# Side-chain substitutions in a minibinder against a Halioglobus thioesterase

The target was a thioesterase from Halioglobus, or possibly one domain of it.

Target sequence: MKQKDENTQRKHIDLPESFFFSTEYEVLYSDVNSANHLGADRVLPIAMEAQLRFIKRLGYTDAMAFEDAGLIMAHSEVQYLSEAKYGEKLLIELTPSNLGRKSFNLVYRIQNLTQDRELARVVTTLLFFDYQASCVIEVPETFRDRIAKVQASNRC

Starting binder sequence: GLTGYFSVDMGFDEEEGRVVSVTAELTVYDDDDNVVYAARKVADPLSRRDDPGAVARQLQRDIFAN

Predicted complex (target, then binder):
Amino acid sequence: MKQKDENTQRKHIDLPESFFFSTEYEVLYSDVNSANHLGADRVLPIAMEAQLRFIKRLGYTDAMAFEDAGLIMAHSEVQYLSEAKYGEKLLIELTPSNLGRKSFNLVYRIQNLTQDRELARVVTTLLFFDYQASCVIEVPETFRDRIAKVQASNRC
Amino acid sequence: GLTGYFSVDMGFDEEEGRVVSVTAELTVYDDDDNVVYAARKVADPLSRRDDPGAVARQLQRDIFAN
Repeated sequence: MKQKDENTQRKHIDLPESFFFSTEYEVLYSDVNSANHLGADRVLPIAMEAQLRFIKRLGYTDAMAFEDAGLIMAHSEVQYLSEAKYGEKLLIELTPSNLGRKSFNLVYRIQNLTQDRELARVVTTLLFFDYQASCVIEVPETFRDRIAKVQASNRC
Repeated sequence: GLTGYFSVDMGFDEEEGRVVSVTAELTVYDDDDNVVYAARKVADPLSRRDDPGAVARQLQRDIFAN
């Protein structure tokens, strides 16, 4: 009872003070197992759907290929907090953070609106990758400008 | 109920700037924050023809299959 390894401490994702973007997602039949539980392996793909919607919110017509590049997910973390069932409504909130020279993070909070509880937290670390040159490139200034523009319009 | 933590890390070759490894880790906790399951899957080395995103998705499928 008192023998706990320091390495077995619960890992935790800290949330930012506010979120830049949000979108709703309804749990699909393909997201649940035969017991009507959202598969743990579906949480990250659902977060990626929100990423694509966020990129479109920035004004890009192709959320999979933009800025003459694509995104590589160099790191991802998912903290699973509760469950969801077919047809339940989720609210996915995200914000960019640590917008650096060659990388940036997206931090997500996924809430189960139907059950009024937190479903999961996600952090991803993303790099812009030039597939023709096969290299990581700097975060484009146009991408930074688009984030700033949307942020300013949200203040109205 | 059970809670969990999952992560994926890509390892880069600094000279070539390409992904050469992918590591996936899963930890499952009980209500008392005790670890009741932990797993790690590694793909190393990746060739130039490997798609790191696809490799990561396969490791995720493998780690959650059990």

All structures and outcomes described here are computed predictions, and none was tested experimentally.

## Trial 1. D9L and F12E

The starting binder served as the template, the best design so far. In its first strand, D9 hydrogen-bonded to target H75, and F12 lay against target A74 and L127. With D9L and F12E, the predicted hold on the target was looser, and both were discarded. L9 touched H75 without a hydrogen bond, and E12 only grazed target V136. Either the lost bond or a charge placed beside a nonpolar patch could have been responsible.

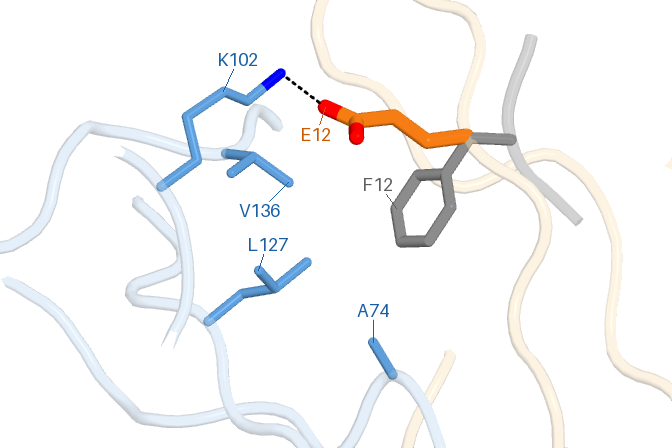
F12E beside target A74, K102, L127 and V136, with the old side chain gray, the new one orange and the target's residues blue. Dashes in these pictures mark polar contacts in a single prediction; a bond that most other predictions lack is treated as absent in the text.

## Trial 2. D33Q

Binder loop residue D33 formed a salt bridge with target R10. The D33Q variant was expected to bind on par with the template, which was retained. The pose shifted, and Q33 lay along target Q9, R10 and K11, hydrogen-bonding to the Q9 backbone. New contacts may have offset the lost salt bridge.

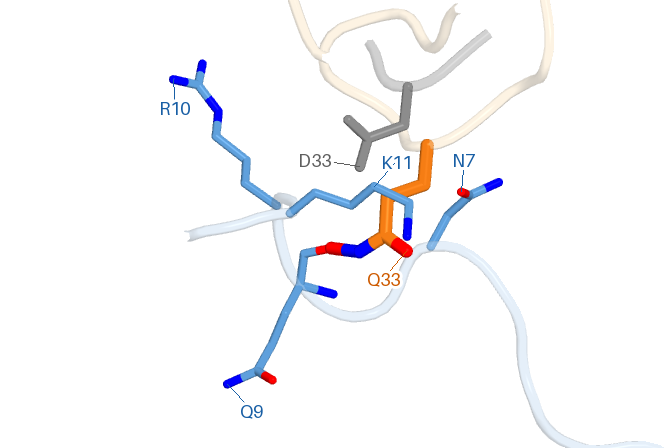
D33Q near target N7, Q9, R10 and K11, with the old binder laid onto the new pose.

## Trial 3. F6S

F6, in the binder's first strand, paired with the backbone of target V78 and rested its ring against V78 and Y80. F6S improved predicted binding, and the variant became the template. Serine preserved the pairing and added a hydrogen bond to Y80, while binder F12 moved from target A74 and L127 toward F129. A small polar group apparently suited the space beside Y80 better than a ring.

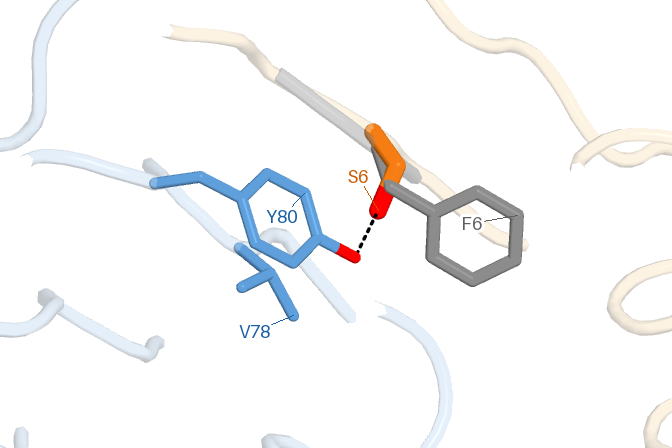
F6S with target V78 and Y80.

## Trial 4. S6E and Y29W

Binder S6 hydrogen-bonded to target Y80, and Y29, in the second strand, touched target R10. The variant carrying S6E and Y29W was predicted to have lower affinity and was dropped. E6 kept the serine's contacts, and W29 spread over target Q9 to K11 and bonded to the T8 backbone. These contacts did not explain the decline, although a hydrogen bond to Y80 was evidently no guarantee of a favorable result.

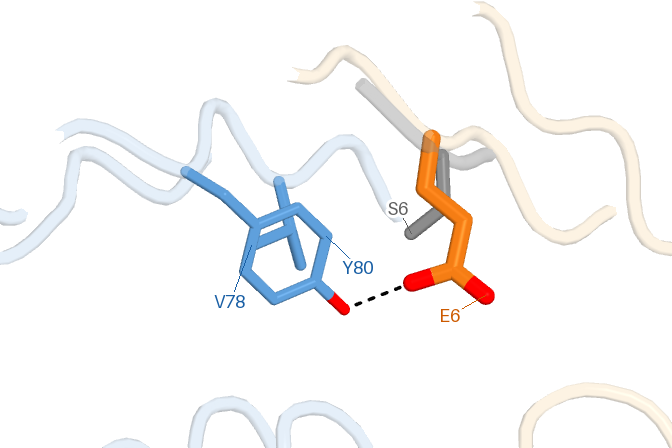
S6E with target V78 and Y80.

## Trial 5. D33P

D33P replaced the binder aspartate that bridged to target R10. With proline in place, the binder matched the template in predicted binding, and D33 was kept. P33 made only glancing contact with R10. As with glutamine, losing the charge had no evident cost, perhaps because water competes well for a salt bridge between loops.

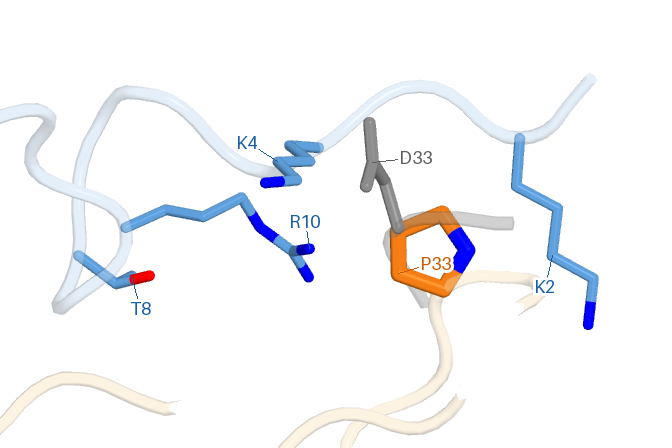
D33P near target K2, K4, T8 and R10.

## Trial 6. Y29F

Y29F removed the hydroxyl from the binder tyrosine lying against target R10. The computed outcome was essentially no change in binding, so the template stood. F29 had no lasting contact with the target, while binder M10 reached target I72 and binder F12 returned to A74 and L127. The tyrosine's contact was probably minor, or else these adjustments compensated for it.

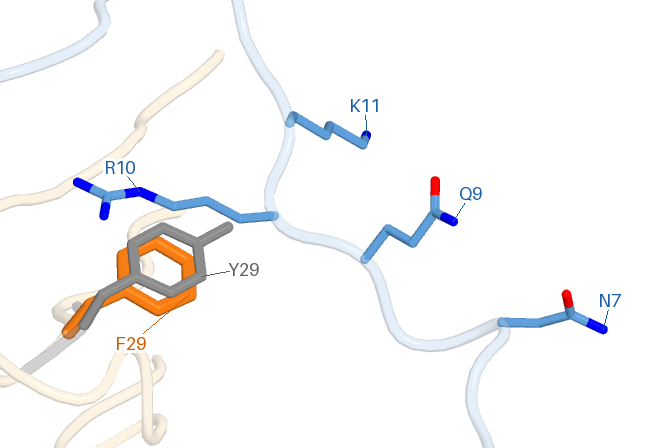
Y29F near target N7, Q9, R10 and K11.

## Trial 7. Y29D and D33T

Y29D and D33T altered two binder residues that touched target R10, the aspartate through a salt bridge. The modelled hold loosened, and neither was adopted. D29 scarcely reached R10, and T33 touched it without a charge pair. Since other replacements of D33 had been tolerated, losing the ring at position 29 was a plausible cause, though so was weakening both contacts at once.

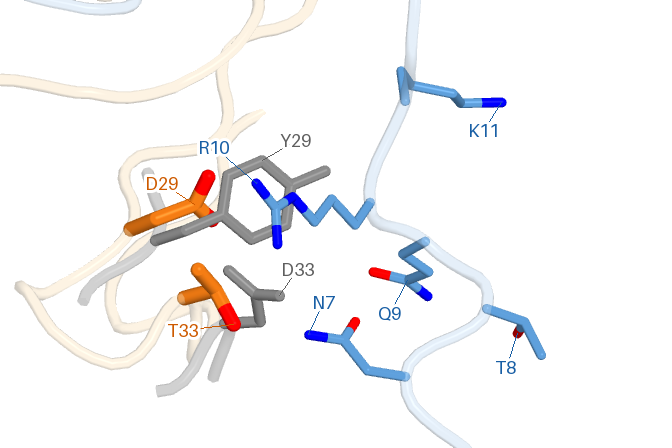
Y29D and D33T with the target segment from N7 to K11.

## Trial 8. G4Y

G4, in the binder's first strand, paired with target Y80 through the backbone alone. For the G4Y variant, binding was expected to be weaker than the template's, and glycine was retained. Y4 kept the pairing and leaned against Y80, but binder S6 lost both its hydrogen bond and its close contact with that residue. Alternate side chains project from the same face of a strand, so the added ring probably crowded out the serine's interaction.

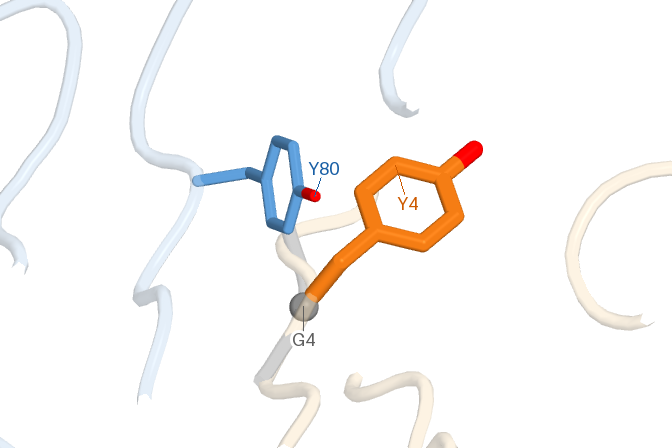
G4Y with target Y80.

## Trial 9. S6H and F12G

Binder S6 hydrogen-bonded to target Y80, and binder F12 contacted target F129 and V136. Together, S6H and F12G greatly worsened predicted binding and were rejected. H6 touched Y80 without the side-chain hydrogen bond, and G12 fell out of contact with the target. The loss of both a polar bond and a nonpolar cover likely contributed, but their shares could not be separated.

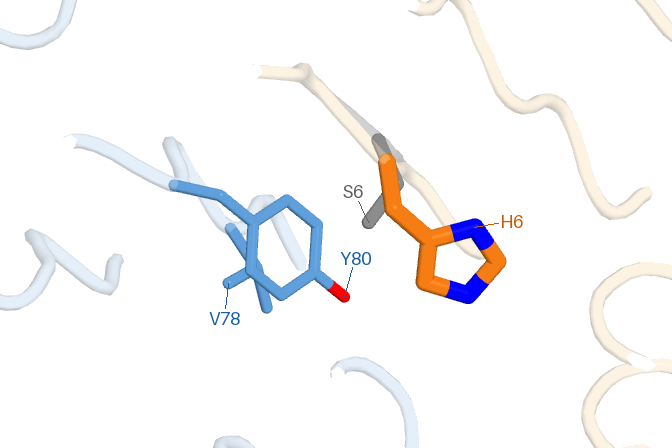
S6H with target V78 and Y80.

## Trial 10. N34W

N34, in a binder loop, had no persistent contact with the target. N34W was predicted to lower affinity and was not carried forward. The tryptophan reached target K2, Q3 and K4, while binder F12 exchanged target F129 for L127. The polar, probably mobile N-terminus may have offered little to a large aromatic group, although the contacts gave no clear reason for a decline.

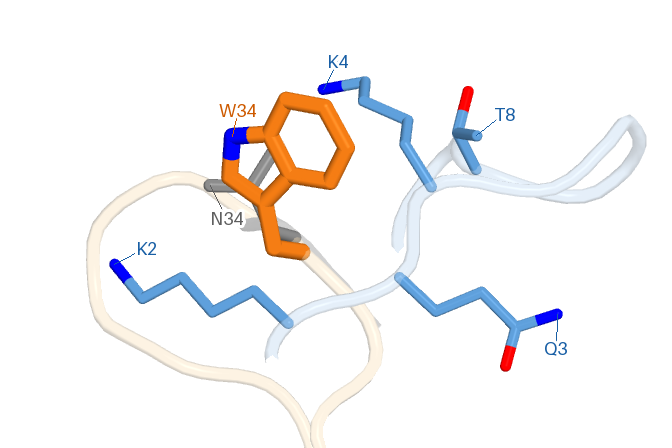
N34W near target K2, Q3, K4 and T8.

## Trial 11. Y5F and G17Q

Binder Y5 lay against target K11, E77 and Q79 and hydrogen-bonded to E77, whereas G17, in the second strand, only brushed target F129 and S134. With Y5F and G17Q in place, the binder outperformed the template in predicted binding and replaced it. F5 lost the hydrogen bond but added target I13. Q17 contacted target C135 and bonded to the V136 backbone. Either the nonpolar contact or the new polar anchor could have supplied the gain.

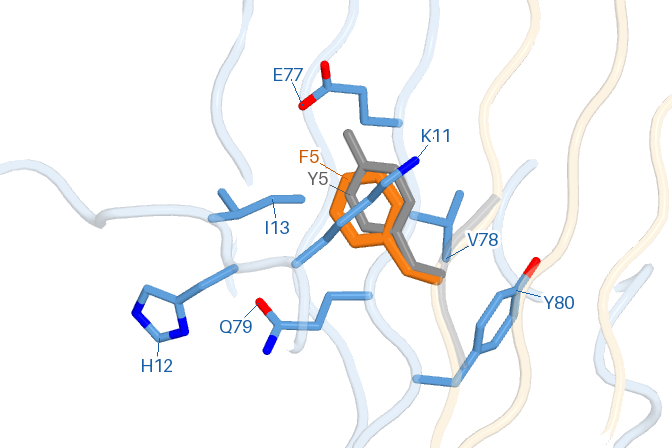
Y5F with target K11 to I13 and E77 to Y80.

## Trial 12. G4I and Q17L

Binder G4 paired with target Y80, and binder Q17 bonded to the backbone of target V136. G4I and Q17L together produced a large decline in computed binding, leaving the template unchanged. I4 pressed against Y80, and binder S6 lost its close contact there, much as with G4Y. L17 touched target S134 and C135, but its side chain could not hydrogen-bond. Crowding and the lost bond may both have mattered.

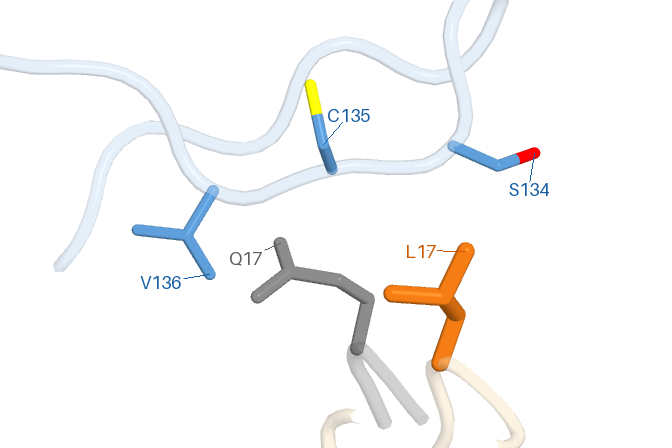
Q17L with target S134, C135 and V136.

## Trial 13. F5Y and S6F

F5Y and S6F restored the starting residues where binder F5 touched target K11, I13, E77 and Q79 and binder S6 bonded to target Y80. The predicted hold was looser, and the reversions were discarded. Y5 regained its hydrogen bond to E77, while F6 lost the side-chain bond to Y80. Position 6 was the likelier cause, since serine alone had been favored over phenylalanine in trial 3.

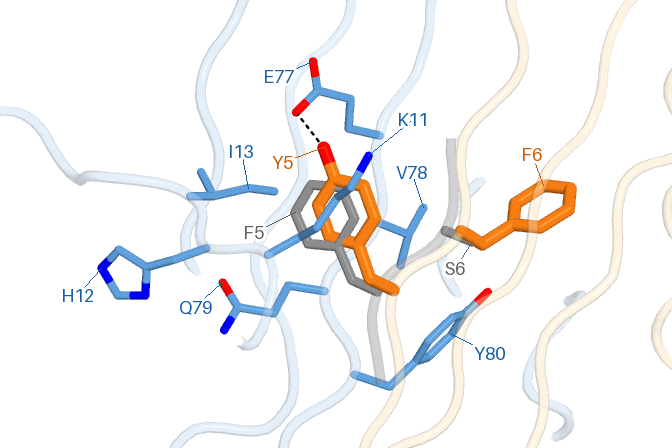
F5Y and S6F with target K11 to I13 and E77 to Y80.

## Trial 14. G53N and Q60N

Neither G53 nor Q60, both in the binder's helix, contacted the target consistently in this template. The variant with G53N and Q60N was expected to bind more strongly and became the new template. N53 hydrogen-bonded to the backbones of target L71 and M73, and N60 to that of target D41. Binder M10 also gained target I72 and M73. The short amides apparently reached available backbone groups and anchored the helix, though neither was tested alone.

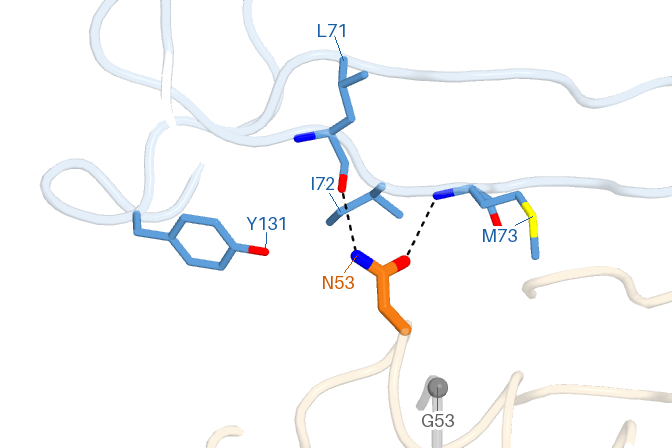
G53N near target L71, I72, M73 and Y131.

## Trial 15. N53F and N60D

N53F and N60D replaced the binder asparagines bonded to the target backbone at L71, M73 and D41. The pair sharply worsened predicted binding, and both asparagines were kept. F53 barely reached M73, and D60 lost contact. Neither side chain normally donates a hydrogen bond, which probably explained the lost anchors, and the aspartate may also have been repelled by target D41.

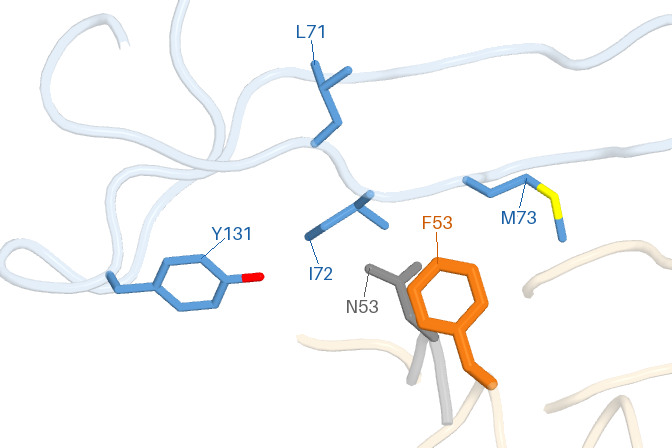
N53F near target L71, I72, M73 and Y131.

## Trial 16. F5W

Binder F5 now sat among target K11, H12, I13, E77 and Q79. F5W was predicted to preserve affinity and did not displace the template. Tryptophan touched the same residues, although binder D30 lost a backbone hydrogen bond to target R10. The site seemed to accommodate a larger ring without rewarding it.

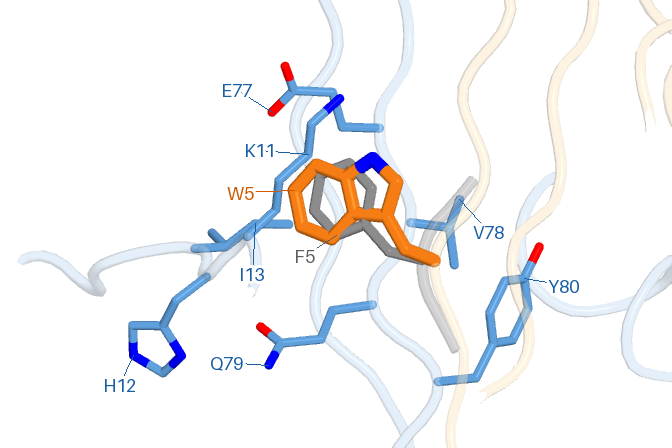
F5W with target K11 to I13 and E77 to Y80.

## Trial 17. T3E and S6I

In the binder's first strand, T3 hydrogen-bonded to target R10 and touched L81, while S6 bonded to target Y80. With T3E and S6I, the binder underperformed the template in modelled binding, and both were dropped. E3 formed a salt bridge with R10, and I6 lay against target V78 and Y80 without a side-chain hydrogen bond. Losing the serine may have outweighed the new charge pair, but neither effect was isolated.

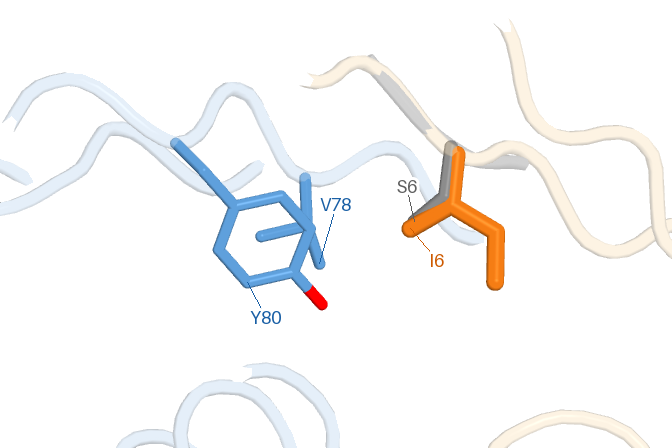
S6I with target V78 and Y80.

## Trial 18. M10F

Binder M10, in the first strand, lay against target I72, M73 and A74 and paired with the A74 backbone. M10F caused a steep decline in predicted binding, so methionine was retained. F10 kept the pairing but lost I72, and binder N53 and N60 both lost their bonds to the target backbone. A rigid ring probably could not fit where the flexible methionine had, and so disturbed the helix contacts.

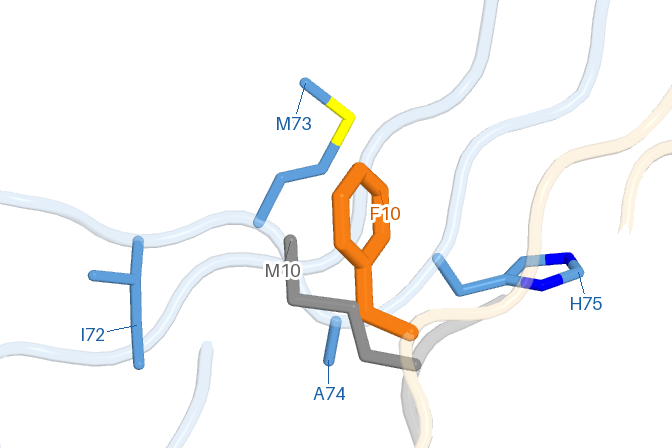
M10F with target I72, M73, A74 and H75.

## Trial 19. F5Y

F5Y added a hydroxyl to the binder ring lying among target K11 to I13, E77 and Q79. The predicted hold was neither tighter nor looser, and F5 was kept. Y5 bonded to E77 but lost target H12. Although the template had since changed, this result suggested that G17Q accounted for the gain in trial 11 and S6F for the loss in trial 13.

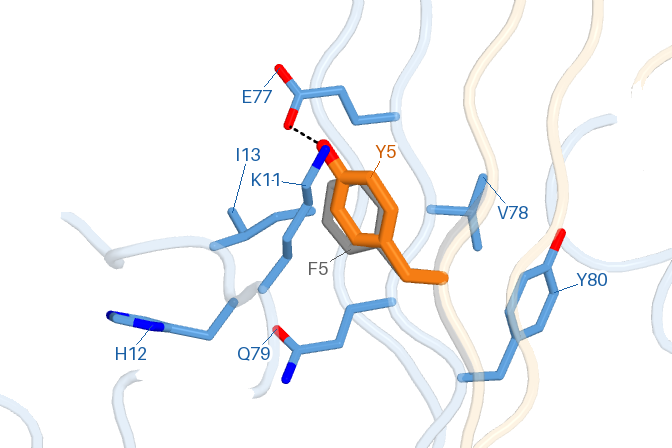
F5Y with target K11 to I13 and E77 to Y80.

## The final design and what the target favored

The best design carried Y5F, F6S, G17Q, G53N and Q60N. Its interface was modelled with confidence, and it was predicted to bind far better than the starting binder.

Final binder sequence: GLTGFSSVDMGFDEEEQRVVSVTAELTVYDDDDNVVYAARKVADPLSRRDDPNAVARQLNRDIFAN

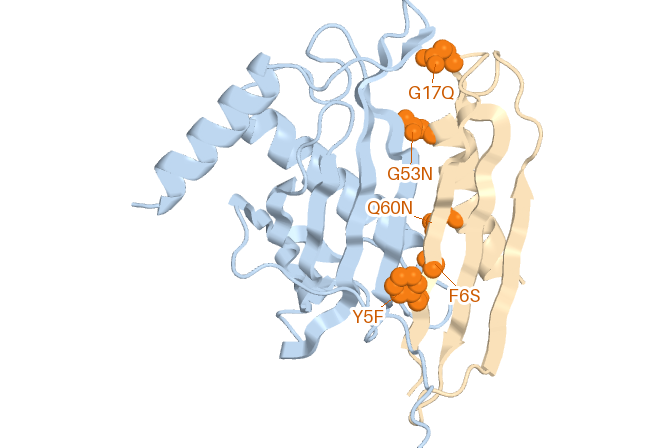
The final complex, with the target pale blue, the binder pale orange and the side chains that differ from the start as orange spheres.

The predictions favored a binder strand paired through positions 4, 6, 8 and 10 with target Y80, V78, S76 and A74. Beside Y80, they preferred glycine at binder position 4 and serine at position 6. Position 5 accepted phenylalanine, tyrosine or tryptophan about equally, and position 10 favored flexible methionine. Binder D9, bonded to target H75, and F12, on a nonpolar patch, appeared worth keeping, although each was changed only alongside another substitution.

Elsewhere, the predictions favored amides able to reach the target backbone: asparagines at binder positions 53 and 60, and glutamine at 17. The evidence for each came from paired substitutions, and Q17's bond was not among the steady contacts of the final model. Binder F64 rested against target A40, D41 and Y80 but was never varied.

The predictions argued against bulk at binder positions 4 and 6, a rigid ring at 10 and tryptophan at 34, and they showed no benefit from reworking the contacts with target R10. Added side chains fared particularly poorly when they disturbed the binder's existing interactions with target Y80 or with the backbone at L71, M73 and D41.